The target was a secondary thiamine-phosphate synthase enzyme, or possibly one domain of it. Its binding site comprised strands and loops near both ends of the chain, together with a neighbouring helical surface.

Target sequence: MTLSNHKLKTLANAAYEITETVREAVAASGVQEGLCVVFLPHTTAGLSITSFWDPKGLEDVHDDINRLVPTRIDFKHEFDTPQDAAGHIKSVLIGVSLTLIVTEGKPLLGHSQGIFFNEFDGPRQRQFFVKCSND

Starting design, a 73-residue minibinder: GKHLSPELQEALEKATGVRVIPAINTQEALDAAAARTEALRGLSSAEKERKLIAWLRSDFDSDSEDPSEFFAQ

Predicted starting complex, target first:
Amino acid sequence: MTLSNHKLKTLANAAYEITETVREAVAASGVQEGLCVVFLPHTTAGLSITSFWDPKGLEDVHDDINRLVPTRIDFKHEFDTPQDAAGHIKSVLIGVSLTLIVTEGKPLLGHSQGIFFNEFDGPRQRQFFVKCSND
Amino acid sequence: GKHLSPELQEALEKATGVRVIPAINTQEALDAAAARTEALRGLSSAEKERKLIAWLRSDFDSDSEDPSEFFAQ
């Protein structure tokens, strides 16, 4: 299948390493040479590629995202919690899609690169999609 | 670094099937859940944690992104 849906239950402010899920989805697609898009259809989550070796580095990433966009009570957005409002901004800044090169049936990743689903709100039931396309 | 309780971390990783790197501790996770969910407000930290763990262990409900109804039960 060239399109797959993947589901997560999340808590607030955590990173979910989805690298192997994406590798498996690309392998199951049968695409050998082409592109793969990872996409989340949410307004308070984000996708990133960063180092996976040291979990404390991921804590730093989330801590500094939270310093750039702290949860505030004075957001103009009024229809949900302050955490939801901050989550929208974090999602805009981090982004909701990744495009990966597929070669030899695998996403092209550097040795230190992991793919992460980032929860900026939560707890939530979330999903993301992996879509592969041949050259 | 930030840590969740062992039971909460285990439940979360089993529910997701992936490695999870928390940027918060257990109390922060409980507070965030209660901020979104009226049914959790006023419960003890132990009861909030039990409800979160029960939710993590429950089946995925593709009709609902928000676990509020689960917590109200």

Each trial applied edits to the current lead, the best design up to that point. All structures were predicted, and every outcome came from comparing computed interfaces rather than from measurement.

## Trial 1: Lys2Gln/Arg19Thr

The first edits replaced two basic loop residues. Binder Lys2 had made a backbone hydrogen bond to target Glu59, while Arg19 had held target Glu17 by backbone pairing and a salt bridge and had bonded to the backbone of target Phe52. The pair was predicted to impair binding severely. No reliable pose emerged, possibly because threonine cannot supply arginine's charge or reach.

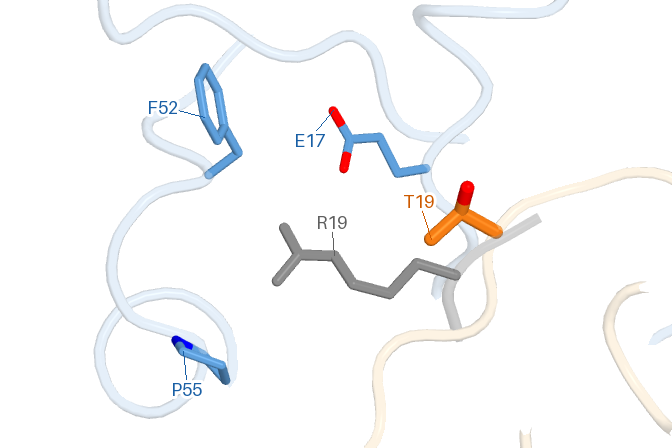
Arg19Thr, with the old side chain in gray, the new one in orange, and target Glu17, Phe52 and Pro55 in blue. Here and below, any dashes link polar atoms that lie close in one sampled model; the text goes by what most predictions agree on, which may be fewer bonds.

## Trial 2: Ser58Phe/Glu65Leu

Hydrophobic residues replaced binder Ser58, which hydrogen-bonded to target Lys9, and Glu65. That glutamate had engaged the target through a hydrogen bond to His42, packing against Arg124, backbone pairing with Gln125 and a salt bridge to Arg126. The variant was a far poorer predicted binder and could not be placed with confidence. Nonpolar side chains probably suited these largely basic partners badly.

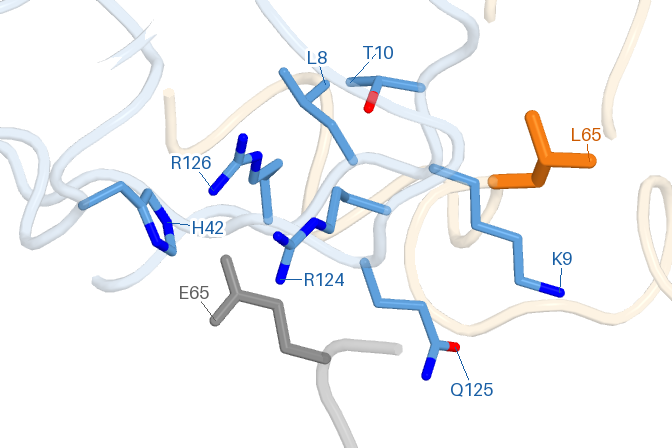
Glu65Leu laid onto the earlier pose, near target His42, Arg124, Gln125 and Arg126.

## Trial 3: Ile24Met/Asp61Arg

Binder Ile24 had rested against target Ala12 and Asn13, and Asp61 had made a backbone hydrogen bond to target Gln125. Replacing them was expected to reduce affinity sharply. The pose became uncertain; one possibility is that the new arginine was repelled by the target's basic residues.

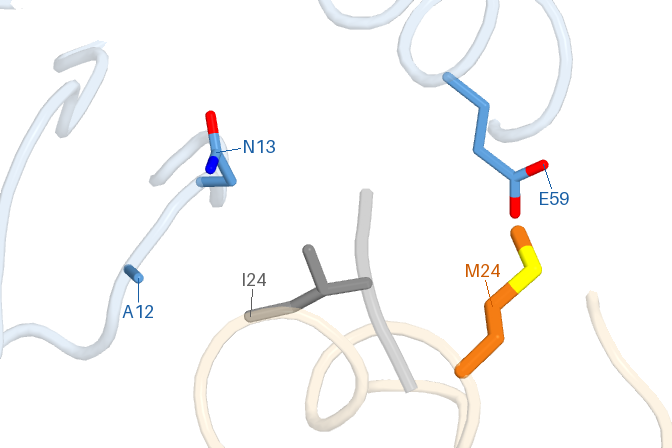
Ile24Met superimposed on the earlier pose, with target Ala12, Asn13 and Glu59.

## Trial 4: Arg19Pro/Ser64Gln

Proline replaced binder Arg19, the partner of target Glu17, and glutamine replaced Ser64, whose backbone bonded to target Gln125. The modelled interaction became much weaker, with no dependable pose. Proline lacks both a positive charge and a backbone amide hydrogen, so it may have disrupted the link to Glu17.

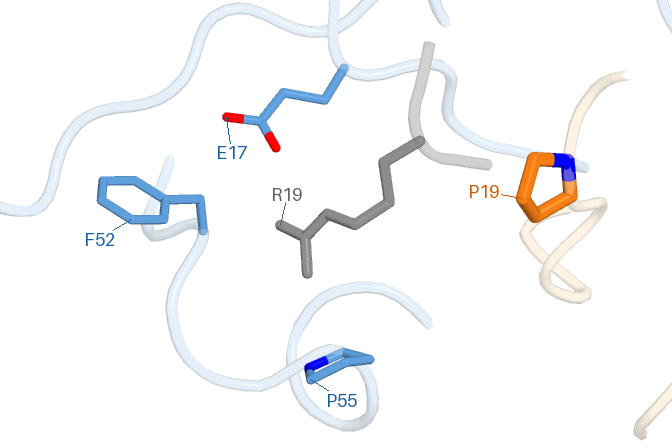
Arg19Pro laid onto the earlier pose, beside target Glu17, Phe52 and Pro55.

## Trial 5: Phe60Leu/Glu65Tyr

Binder Phe60 had lain against target Lys7, Lys9 and Gln125, and Glu65 had formed the salt bridge to target Arg126. Editing both was predicted to be very harmful and left the binder's placement unresolved. Tyrosine can hydrogen-bond but is uncharged, suggesting that polarity alone might not replace the glutamate.

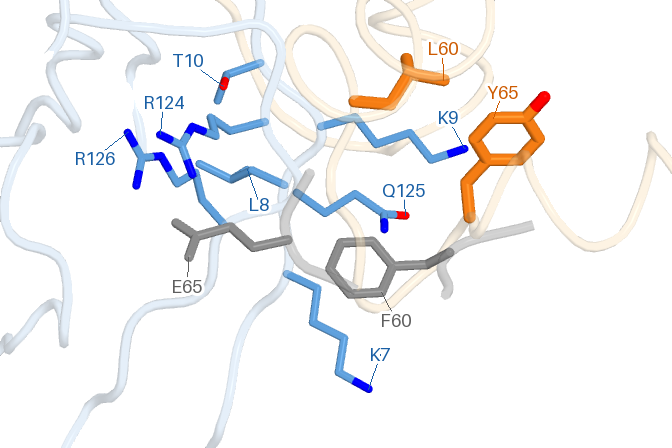
Phe60Leu/Glu65Tyr overlaid on the earlier pose, with target Lys7, Lys9, Gln125 and Arg126.

## Trial 6: Leu56Val/Glu65Ala

These edits shortened binder Leu56, which only grazed target Lys9, and removed the Glu65 carboxylate from beside target His42 and Arg126. Predicted affinity fell steeply, and no trustworthy complex was obtained. Loss of the acid was a plausible cause shared by all three Glu65 variants, although each also carried another edit.

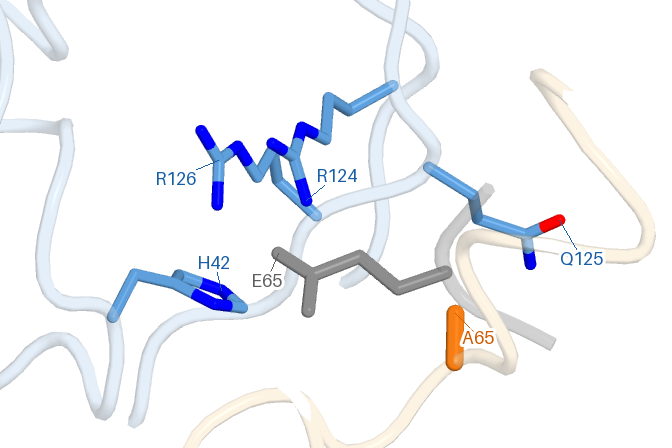
Glu65Ala with target His42, Arg124, Gln125 and Arg126.

## Trial 7: Pro22Val/Leu56Asp

Both binder residues had made only slight contact: Pro22, in the strand, with target Asn13, Ala14 and Glu59, and Leu56 with target Lys9. The variant was a much poorer predicted binder, without a well-defined pose. Such marginal contacts did not explain the result, which may have reflected a disturbance of the binder's own fold.

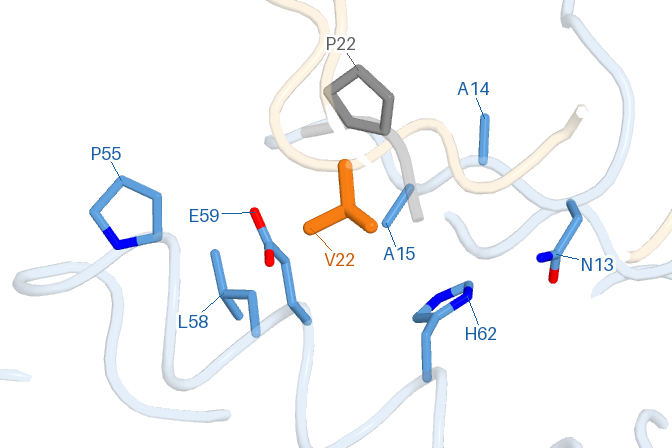
Pro22Val near target Asn13, Ala14 and Glu59.

## Trial 8: Val20Glu/Leu52Phe

Val20, in the binder's strand, had packed against target Tyr16, and Leu52, in its third helix, against target Leu11 and Pro123. The edits were predicted to impair binding greatly. In a shifted pose, Glu20 found no stable partner, Phe52 merely brushed Pro123, and the binder's first helix lost contacts with target Leu8 and Tyr16. Added charge or bulk probably fitted these hydrophobic surfaces poorly.

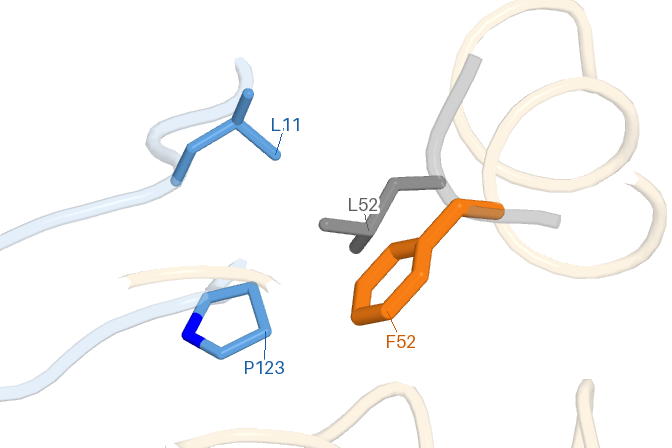
Leu52Phe with target Leu11 and Pro123.

## Trial 9: Leu56Gln/Asp59Glu

Binder Leu56 and Asp59 had both lightly touched target Lys9, with Asp59 also skimming target Gln125. Their replacement made the modelled interaction far weaker and the pose unreliable. The contacts offered little explanation, though the valine, aspartate and glutamine variants were all consistent with a structural role for Leu56.

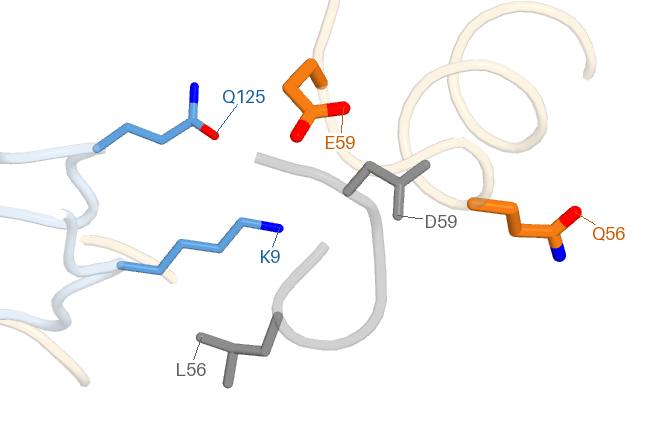
Leu56Gln/Asp59Glu laid onto the earlier pose, beside target Lys9 and Gln125.

## Trial 10: Thr16Asn/Ala23Leu

Thr16, in the binder's first helix, had contacted target Leu8 and Tyr16. Binder Ala23, in a loop, had paired with the backbone of target Asn13 and touched both that residue and His62. The edits were predicted to be helpful, and both were carried forward.

Asn16 kept the packing and added a hydrogen bond to the backbone of target Lys9. Leu23 retained alanine's contacts and also reached target Ala14, Leu58 and Glu59, apparently filling space beside the target helix. Either edit could account for the gain, which came with some rearranged packing along the binder's third helix.

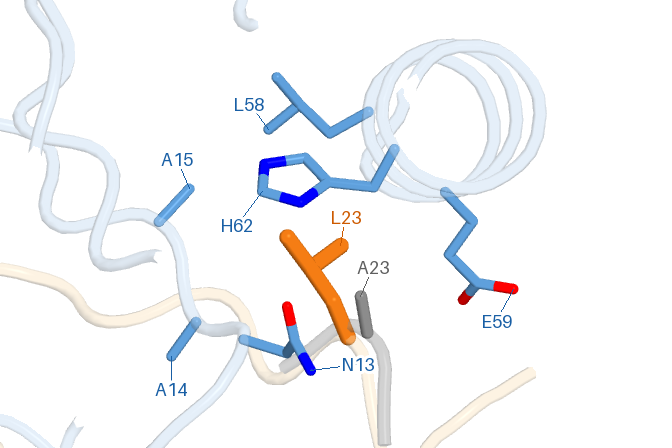
Ala23Leu among target Asn13, Ala14, Leu58, Glu59 and His62.

## Trial 11: Leu4Ala/Phe71Ile

Smaller residues replaced binder Leu4, which grazed target Leu11, and Phe71, which lay against target Pro123. Relative to the new lead, this was expected to reduce affinity markedly. Neither replacement held a lasting contact, and binder Leu23 lost its hold on target Asn13. Aromatic rings pack well against proline, so the phenylalanine may have helped to steady the complex.

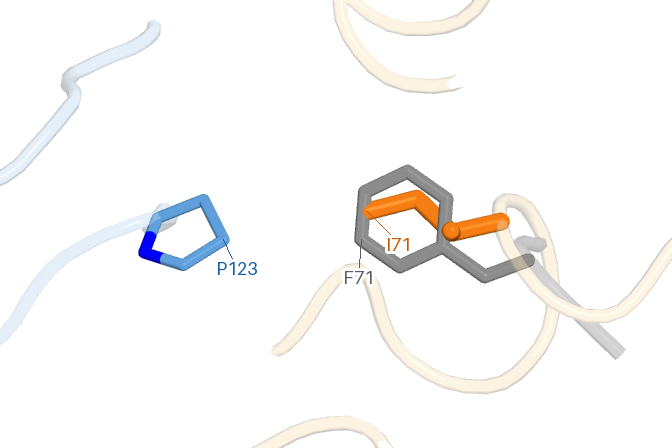
Phe71Ile with target Pro123.

## Trial 12: Ile24Gly/Phe60Asp

In the current lead, Ile24 touched target Ala12 and Asn13, while Phe60 covered target Lys7, Leu8, Lys9 and Gln125. Replacing both hydrophobic side chains was predicted to improve binding, and the variant became the current lead.

Gly24 paired with the backbone of Asn13, and Asp60 made a backbone hydrogen bond to Lys9. Binder Trp55 gained packing and a hydrogen bond with target Gln125, although binder Asp59 and Asp61 lost backbone bonds. Glycine's flexibility may have eased the pairing, and aspartate may have suited the basic surroundings, but their contributions were not separated.

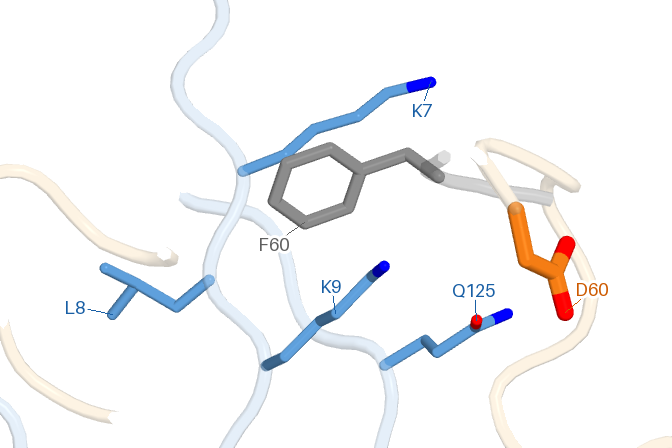
Phe60Asp with target Lys7, Leu8, Lys9 and Gln125.

## Trial 13: Val20Leu/Trp55Gln

Binder Val20 had contacted target Tyr16. Binder Trp55 had packed among target Lys9, Pro123, Arg124 and Gln125, hydrogen-bonding to the first and last. The edits were predicted to be highly harmful, and no convincing pose remained. Glutamine probably could not reproduce the broad surface of the indole, though the larger residue at position 20 may also have mattered.

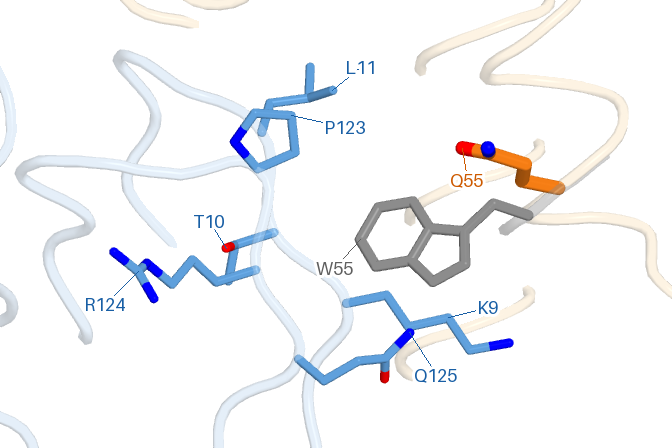
Trp55Gln near target Lys9, Pro123, Arg124 and Gln125.

## Trial 14: Val20Tyr/Asp60Asn

This pair enlarged binder Val20, beside target Tyr16, and neutralised Asp60, whose backbone bonded to target Lys9. The result was a far poorer predicted binder. Tyr20 reached target Ala14 as well as Tyr16, but Asn60 lost the hydrogen bond and binder Ile21 parted from target Pro55. A displaced strand or the missing charge could have outweighed the added packing.

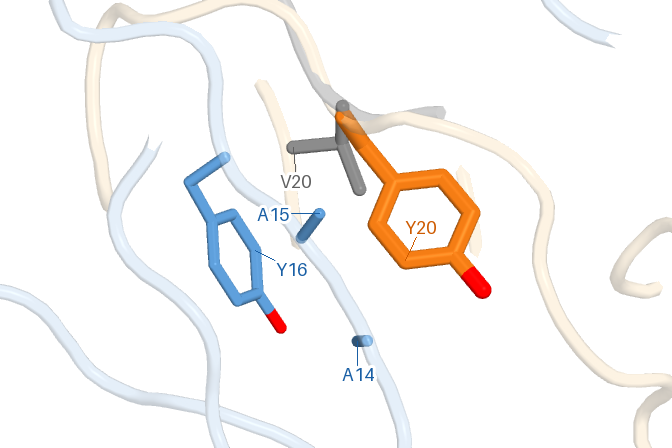
Val20Tyr with target Ala14, Ala15 and Tyr16.

## Trial 15: Asn16Trp/Ile21Gly

Binder Asn16 had touched target Leu8 and bonded to the Lys9 backbone. Binder Ile21 had paired with the backbone of target Ala15 and nestled against Pro55, Leu58 and Phe116. With both replaced, the modelled interaction weakened greatly and the binding geometry was uncertain. Glycine presumably left that hydrophobic patch uncovered, while tryptophan may have been too bulky.

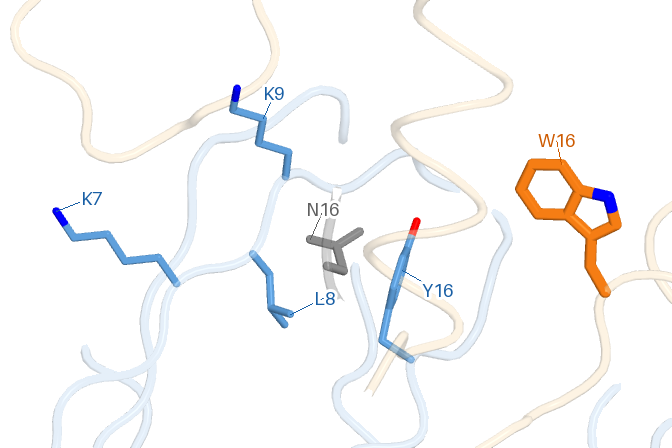
Asn16Trp overlaid on the earlier pose, with target Lys7, Leu8, Lys9 and Tyr16.

## Trial 16: Asn16Gln/Ile21Val

Binder Asn16, beside target Leu8 and Lys9, gained one carbon, and Ile21, on the hydrophobic patch, lost one. These edits were predicted to impair binding substantially. Gln16 preserved the bond to Lys9, but Val21 no longer reached target Phe116, and some packing against target Tyr16 and Pro123 was lost elsewhere. Reach at position 21 may therefore matter, although an effect of glutamine could not be excluded.

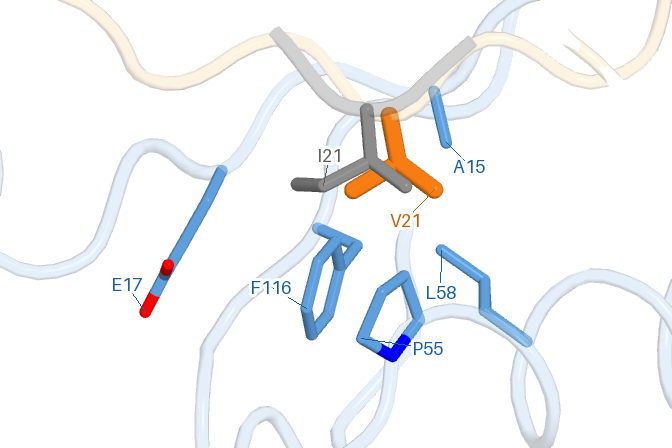
Ile21Val with target Ala15, Pro55, Leu58 and Phe116.

## Trial 17: Ile21His/Glu28Asp

Histidine replaced binder Ile21 against target Pro55, Leu58 and Phe116, and aspartate replaced Glu28, which scarcely met target Asn13. The pair was predicted to be harmless but offered no clear gain, so it was not retained. His21 kept the backbone pairing and the Leu58 and Phe116 contacts. It also hydrogen-bonded to target Glu17, which lost its salt bridge to binder Arg19. Gains and losses may have roughly cancelled.

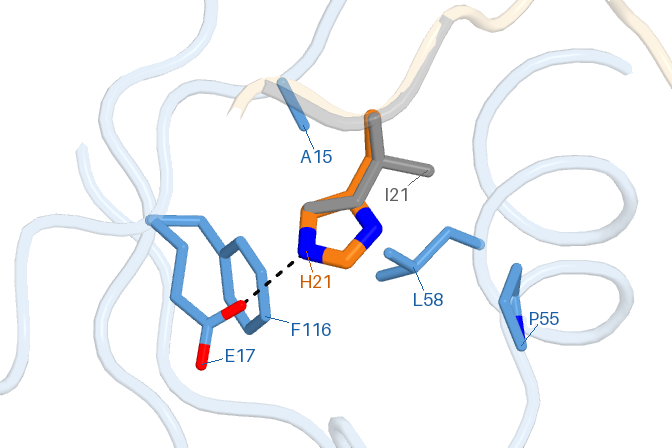
Ile21His with target Glu17, Pro55, Leu58 and Phe116.

## The resulting design and the target's preferences

The best design came from trial 12 and carried Thr16Asn/Ala23Leu/Ile24Gly/Phe60Asp. It was a far better predicted binder than the starting design, with a confidently modelled interface.

Final sequence: GKHLSPELQEALEKANGVRVIPLGNTQEALDAAAARTEALRGLSSAEKERKLIAWLRSDDDSDSEDPSEFFAQ

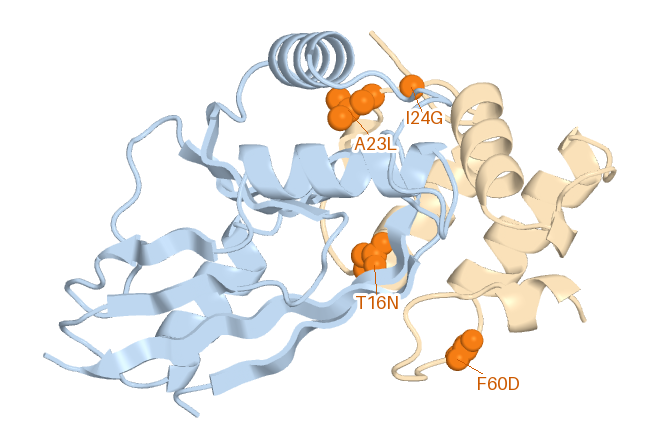
The final complex, with the target in pale blue, the binder in pale orange and the side chains that differ from the start as orange spheres.

Because edits always came in pairs, preferences at single positions remain inferences. The predictions favoured a binder whose residues 19, 21, 23 and 24 paired with the target backbone at Glu17, Ala15 and Asn13. Along this binder segment they favoured arginine at 19 for its charge, compact valine at 20, a side chain at 21 long enough to reach target Phe116, leucine at 23 and flexible glycine at 24.

Elsewhere, the preferred binder set aromatic Trp55 and Phe71 against target Pro123, kept leucines at 52 and 56, and placed acidic Glu65 among target His42, Arg124 and Arg126. Its small polar residues Asn16, Ser58 and Asp60 hydrogen-bonded with target Lys9. The predictions argued against removing the binder's charges at 19, 60 or 65, shrinking residues 21, 55 or 71, adding bulk or charge at 20, and assuming that a lightly contacting residue such as Leu56 was free to change.